User: My target is a YokE-like PH domain-containing protein from Actinomycetota, possibly just one domain of it. How does this 64-residue minibinder sit on it?

Target: MLGRKNYTKDEIDHAEASVAEQVAAYTSLTGAIAGEVTGKKVFAALEDFEPLFFGNMVLVLDRYFVHRIRAVTGKDGNPLNEVEIIADSLMNNDGILRGISVLKYVSGQSVLKLEIGDRIRVSADDFERLSAAFFAELRSRFLA

Starting design: SIEITRVIEFMKYVEKLLKELLETYQEAYKGNKKLRKQLKKNYKELMSFLKQNRKEWEEWRAQQ

Here is the predicted structure of the unmutated complex.
Amino acid sequence: MLGRKNYTKDEIDHAEASVAEQVAAYTSLTGAIAGEVTGKKVFAALEDFEPLFFGNMVLVLDRYFVHRIRAVTGKDGNPLNEVEIIADSLMNNDGILRGISVLKYVSGQSVLKLEIGDRIRVSADDFERLSAAFFAELRSRFLA
Amino acid sequence: SIEITRVIEFMKYVEKLLKELLETYQEAYKGNKKLRKQLKKNYKELMSFLKQNRKEWEEWRAQQ
């Protein structure tokens, strides 16, 4: 399987629009629920679902561009590598943040400021910031 | 491989939780037909995205 050195504007725009549609669908559902809800049990269920849904969205984002090659993404703590690290931790480390040995992850330089060993809980706001940074970096490095 | 399979299982779990969330609110809003209809519409849209994402991962696994 060949790695990708670039992505077209259309490929990047399509993926970003798809991510936005999915977040909007989440927001429409949770907004409808929250507009009518008064009980603690109901809010607890929403709070539990949110980090699982947005953890899922990080995996979706990573897969969209899974073939992005290391020669272009580099080894620094940029948002492209931050998404890879979070996705790996969700898949292979029971949702506890771990580094990837070839990558120079520094929490203070990251979007989400997660520390190695933290349990990953991606909020809607976290995902919005991470995905925006991801697409900006993707365009900067991969736009054909 | 094993990583892709684990992702697919996680995605199935998120779908299960979304279904349980809908069931909880359908019961909570039992006397409000308009809201229950709106919630079901929103649920179907979001579940459709979740299932499509999982299907794409399943197809990717099959091509490995």

Reply: It lies with two helices against a mostly helical surface. On the first, binder Phe10, Val14, Leu17 and Leu18 cover a largely hydrophobic strip that includes target Phe49, Leu52 and Leu59. The second runs from binder Leu35, beside target Glu36, to binder Trp57 and Trp60, beside target Arg63. All structures and effects here are predicted, and none is measured.

User: Binder Asn53 hydrogen-bonds to target Gln22 and touches target Val60. Is the N53T mutant an upgrade or a downgrade for binding?

Reply: A large predicted downgrade. No reliable bound pose emerges. Threonine is shorter and branches near the backbone, so it may fail to reach target Gln22.

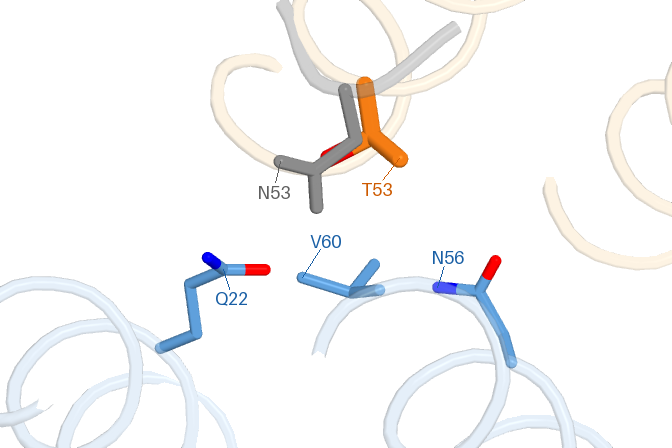
N53T near target Gln22, Asn56 and Val60, with the old side chain gray, the new one orange and target residues blue. Only one of the repeated predictions is pictured each time, with dashes for its possible hydrogen bonds; only those that persist from model to model count as bonds in the text.

User: And N53R, replacing that same partner of target Gln22: good idea or bad idea?

Reply: Bad idea; predicted binding drops sharply. The binder's placement is again uncertain. With both a shorter and a longer polar residue failing, the site seems to need asparagine's particular size and hydrogen-bonding geometry.

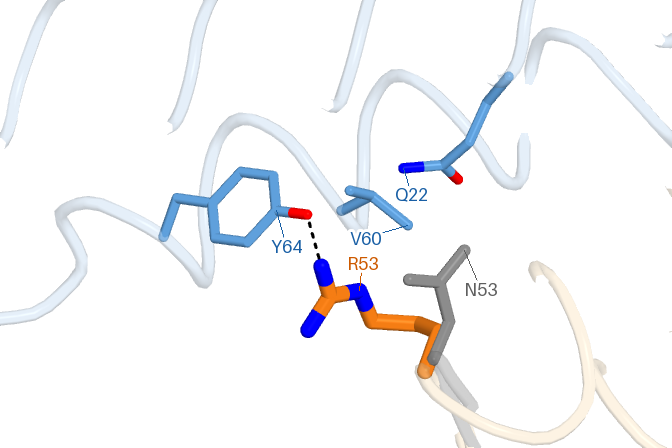
N53R with target Gln22, Val60 and Tyr64.

User: Binder Leu35 rests against target Glu36. Would L35R disrupt binding?

Reply: Yes, predicted binding is badly disrupted. Arginine beside glutamate might suggest a salt bridge, but there is no trustworthy pose to show one, or to explain the loss.

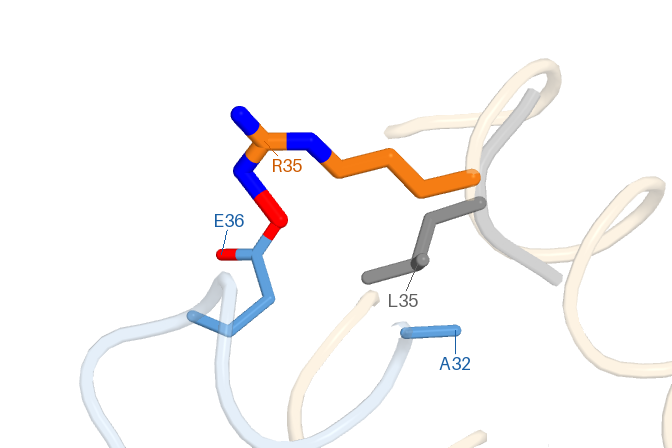
L35R with target Ala32 and Glu36.

User: Binder Leu46 sits against target Ala25, Tyr26 and Phe53. Is L46Y predicted to improve on the working design?

Reply: No, it is a big step backward, with no dependable pose. A rigid ring tipped with a hydroxyl probably fits poorly in this hydrophobic space.

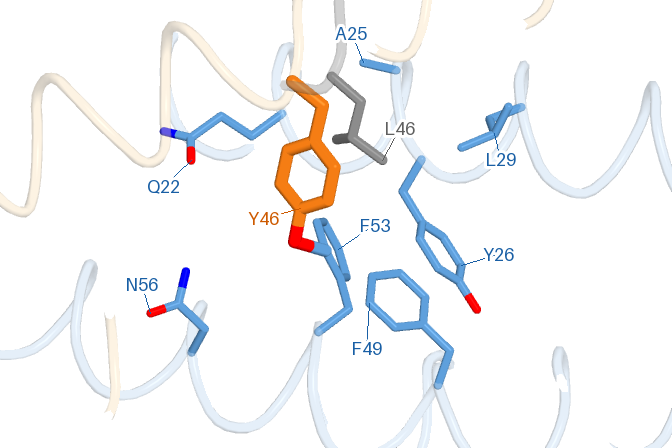
L46Y among target residues including Ala25, Tyr26 and Phe53.

User: Binder Trp57 lies on target Leu59 and Arg63. Should I expect W57L to leave binding intact, or change it?

Reply: Expect a change, much for the worse. Leucine keeps target Arg63 but misses target Leu59, and binder Val7, Met11 and Trp60 also lose contacts. The broad indole may help seat both helices.

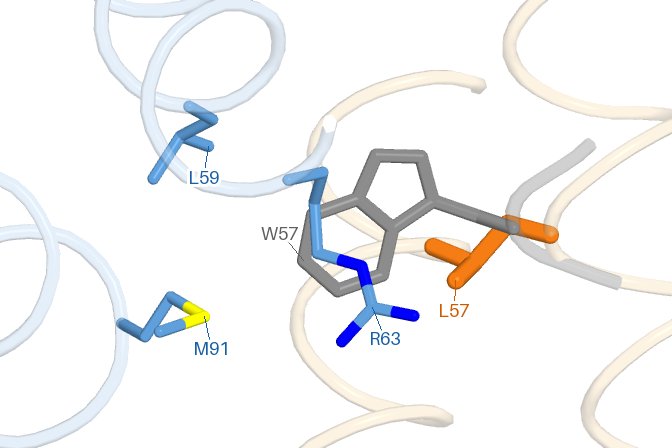
W57L with target Leu59, Arg63 and Met91.

User: Binder Leu18 touches target Phe49. Does L18Y compromise binding relative to the working design?

Reply: Yes, severely, in the prediction. The complex cannot be modelled with confidence. Tyrosine may be too bulky here, or may bury its hydroxyl without a partner.

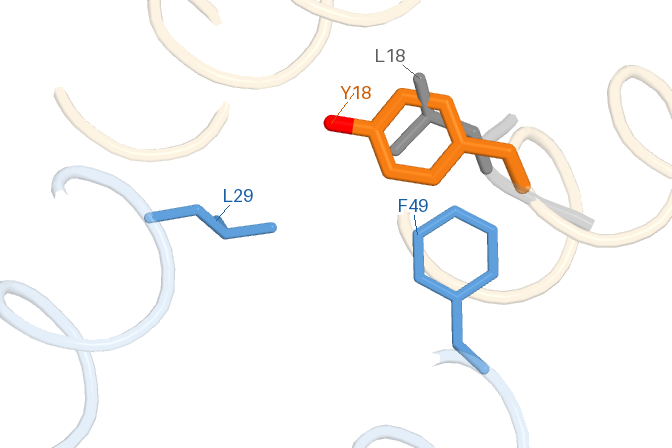
L18Y with target Leu29 and Phe49.

User: Binder Phe10 covers target Leu52, Asn56 and Leu59. Is F10G an upgrade or a downgrade?

Reply: A predicted downgrade. Glycine only grazes target Asn56, which binder Met11 no longer meets, although binder Asn42 gains a hydrogen bond to the backbone of target Ser28. Removing the ring probably uncovers hydrophobic surface, and glycine may also loosen the helix.

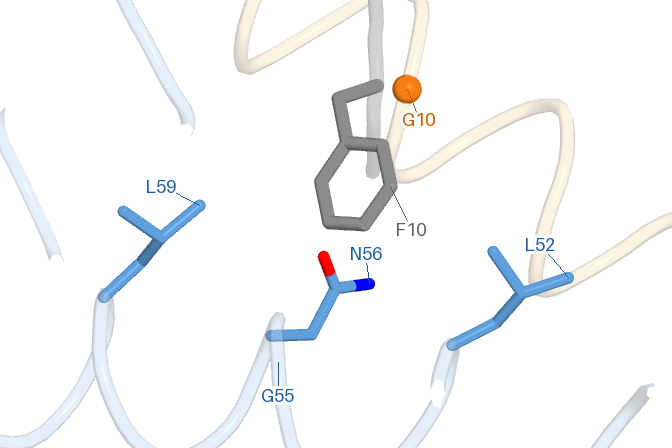
F10G with target Leu52, Gly55, Asn56 and Leu59.

User: Back to binder Leu46, on target Ala25, Tyr26 and Phe53. L46F: good idea or bad idea?

Reply: Bad idea; computed binding falls steeply, and no convincing pose appears. Phenylalanine lacks tyrosine's hydroxyl and still fails, which points to the ring's size or shape.

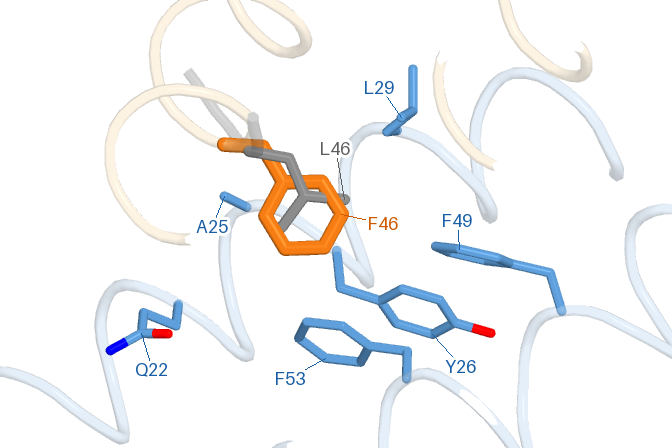
L46F among target residues including Tyr26, Leu29 and Phe53.

User: Would L46W, in that same pocket, disrupt binding?

Reply: Yes, heavy disruption is predicted. Tryptophan keeps leucine's partners and adds target Leu29 and Phe49. Other contacts shift, with some gained, but binder Leu21 loses target Leu46 and binder Leu39 loses target Ala32. All three aromatics may crowd this site, so touching more residues need not mean a better fit.

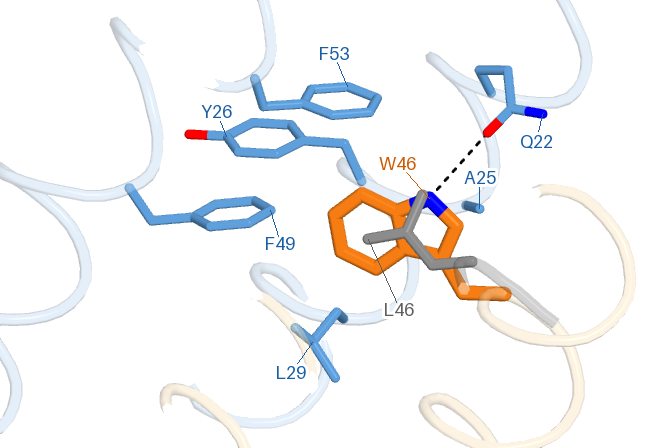
L46W among target residues including Leu29, Phe49 and Phe53.

User: Binder Asn42 touches target Ser28 and Leu29. Is N42E predicted to be an improvement?

Reply: Yes, an improvement, and this mutant becomes the working design. Glutamate keeps both contacts and adds a hydrogen bond to target Ser28, while binder Val7 loses target Leu59. The new bond may help, as may glutamate's greater tendency to form helices.

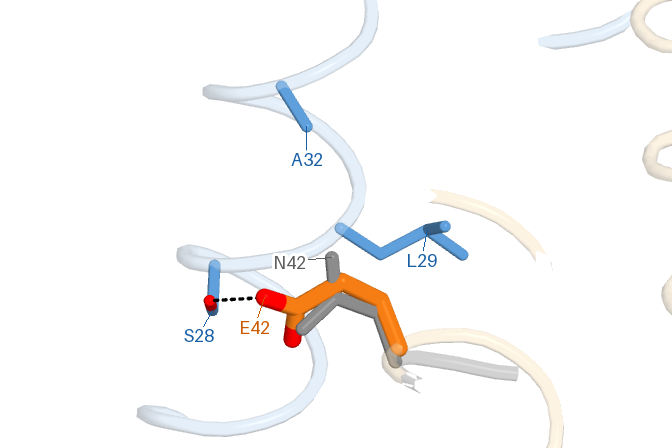
N42E with target Ser28, Leu29 and Ala32.

User: Binder Trp60 leans on target Arg63 and Val66. Should I expect W60L to leave binding intact, or change it?

Reply: Expect a change for the better, so W60L joins N42E in the working design. Leucine keeps only target Val66, but binder Arg6 now meets target Met91, and binder Met11 meets target Leu59. A smaller side chain here may let the first helix settle closer.

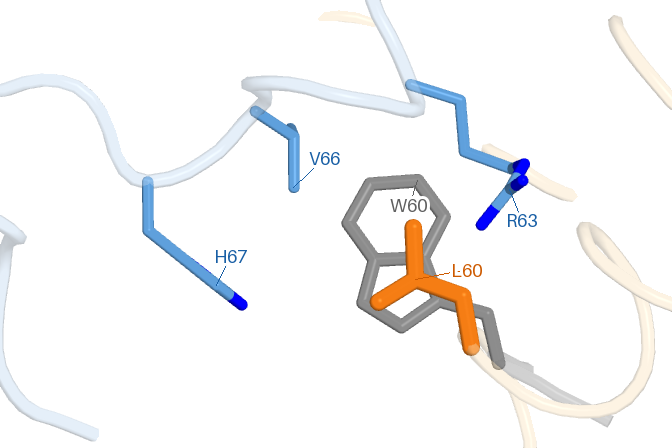
W60L with target Arg63, Val66 and His67.

User: In this working design, binder Ile2 touches target Ala87, Asp88 and Met91, and binder Phe49 touches target Glu21, Gln22 and Ala25. Does I2D/F49L compromise binding?

Reply: Yes, predicted binding suffers greatly. Binder Asp2 finds no stable partner and binder Leu49 misses target Ala25. Despite some gains elsewhere, the first helix also loses packing against target Met91 and Leu59. Reduced hydrophobic coverage is a plausible cause, but either mutation or both could be responsible.

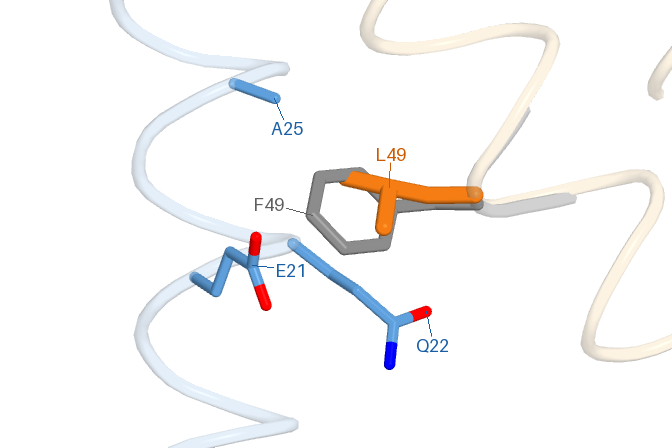
F49L with target Glu21, Gln22 and Ala25.

User: Binder Leu35 still contacts target Glu36. Is L35M an upgrade or a downgrade?

Reply: Neither; the prediction is a sideways move, and leucine stays. Methionine has no lasting target contact, while binder Leu21, Leu39 and Leu46 gain packing. Given the arginine result, an uncharged, hydrophobic side chain may matter more than touching target Glu36.

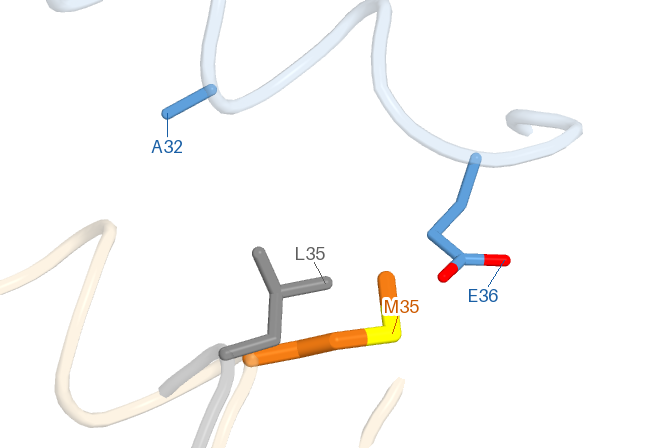
L35M with target Ala32 and Glu36.

User: I2K alone replaces the isoleucine on target Ala87, Asp88 and Met91. Good idea or bad idea?

Reply: Bad idea; predicted binding drops a long way. Lysine makes no steady contact, even with target Asp88. Binder Arg6 swaps a hydrogen bond to the backbone of target Met91 for one to target Asn92, and binder Met11 and Leu17 lose packing. Both mutants with a charge here fare badly, suggesting that this patch prefers a hydrophobic partner.

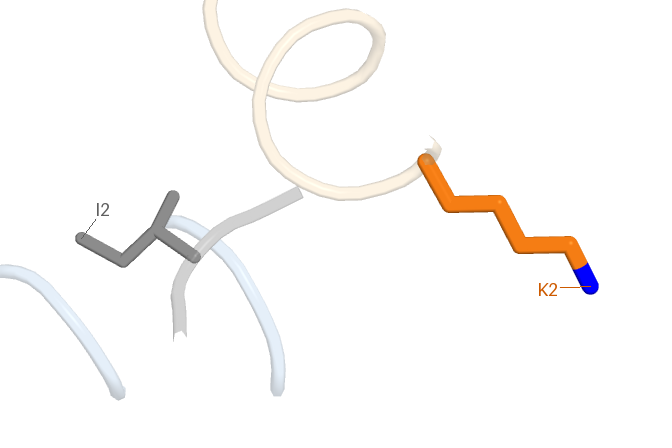
I2K, with the old binder laid onto the new pose and no target residue close enough to draw.

User: Binder Leu50 presses against target Phe53. Would L50Y disrupt binding?

Reply: Yes, modelled binding is strongly disrupted, leaving no credible pose. As at binder positions 18 and 46, a space that suits leucine may not accommodate an aromatic ring.

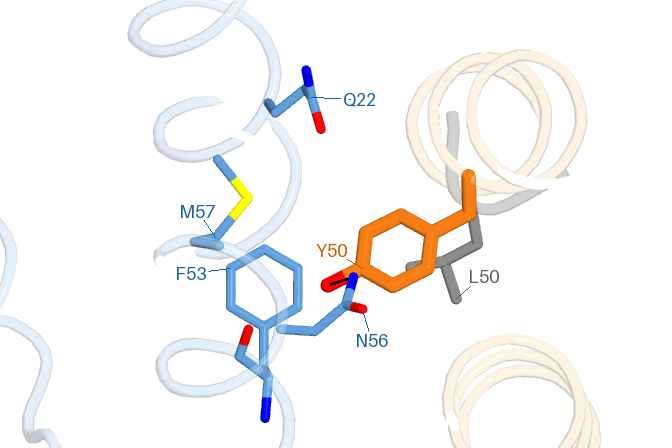
L50Y with target Gln22, Phe53, Asn56 and Met57.

User: Binder Leu17 contacts target Phe49 and Leu52. Is L17Q predicted to improve on the working design?

Reply: Yes, it is an improvement and is carried forward. Glutamine touches the same residues, so the contacts do not explain the gain. Perhaps its methylene groups preserve the packing while its amide faces water.

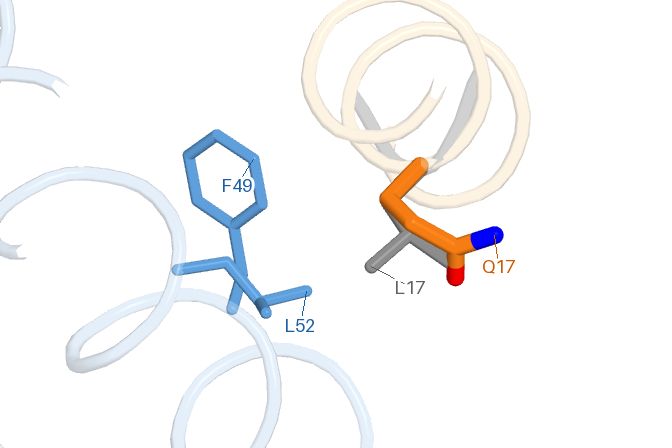
L17Q with target Phe49 and Leu52.

User: Binder Glu3 only brushes target Asn92, while binder Glu42 hydrogen-bonds to target Ser28 and touches target Leu29. Should I expect E3F/E42N to leave binding intact, or change it?

Reply: Expect a change for the better; both mutations enter the working design. Binder Phe3 lies against target Ala87 and Met91. The restored binder Asn42 keeps its packing without the hydrogen bond, and binder Arg6 loses its bond to the backbone of target Met91. New hydrophobic contact may outweigh those losses, though neither mutation is tested alone in this background.

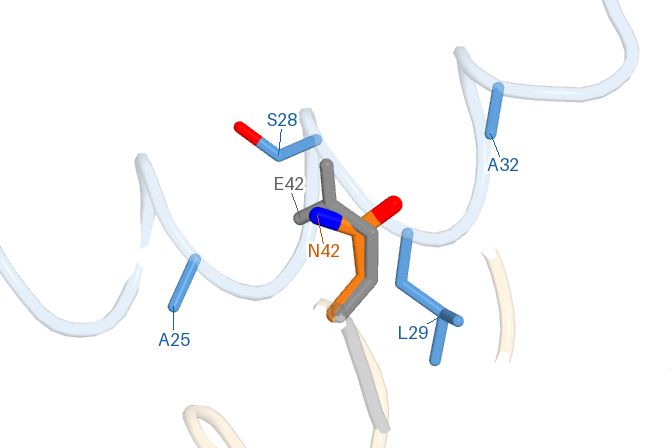
E42N with target Ala25, Ser28, Leu29 and Ala32.

User: Binder Arg6 rests on target Met91 and hydrogen-bonds to target Asn92. Does R6K compromise binding?

Reply: No, it is predicted to roughly match the working design, which keeps arginine. Lysine makes both interactions too, so either long, positively charged side chain seems to serve.

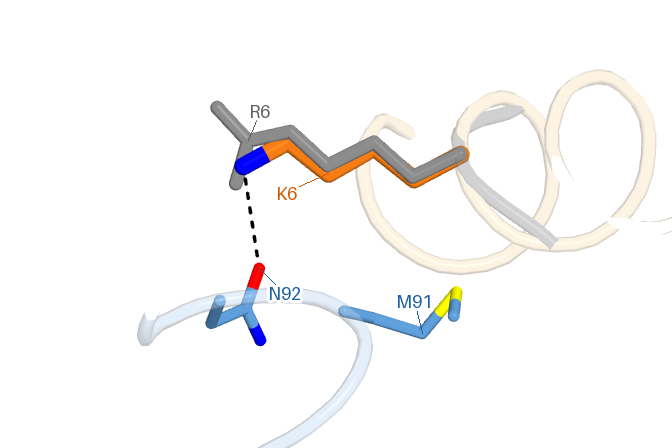
R6K with target Met91 and Asn92.

User: Which design comes out best overall?

Reply: The one carrying E3F/L17Q/W60L, with binder position 42 back at asparagine. It is predicted to bind far better than the start, and its interface is modelled with confidence.

Final design: SIFITRVIEFMKYVEKQLKELLETYQEAYKGNKKLRKQLKKNYKELMSFLKQNRKEWEELRAQQ

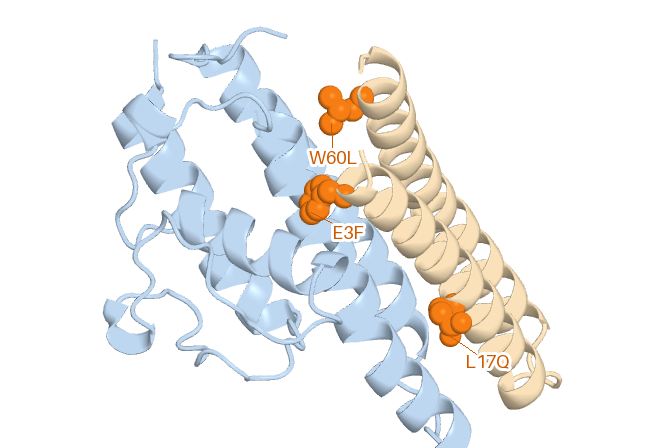
The whole final complex, with the target pale blue, the binder pale orange and side chains that differ from the start as orange spheres.

User: What does this target want from a binder?

Reply: The predictions favor closely fitted hydrophobic side chains along both helices. That means leucine at binder positions 18, 46 and 50, facing target Phe49 and Phe53, and large rings at binder Phe10 and Trp57, around target Leu59. Among polar contacts, they favor binder Asn53 bonding to target Gln22.

They also favor hydrophobic cover for target Ala87 and Met91, supplied by binder Ile2 in earlier designs and by binder Phe3 in the final one. Leucine is preferred to tryptophan at binder position 60, and glutamine to leucine at 17. There is some freedom elsewhere on the binder: arginine or lysine at 6, leucine or methionine at 35, and glutamate or asparagine at 42, where glutamate does better as a single mutation.

On these predictions, the binder changes to avoid are aromatics at 18, 46 or 50, removal of the rings at 10 or 57, threonine or arginine at 53, arginine at 35, and lysine, or possibly any charged residue, at 2.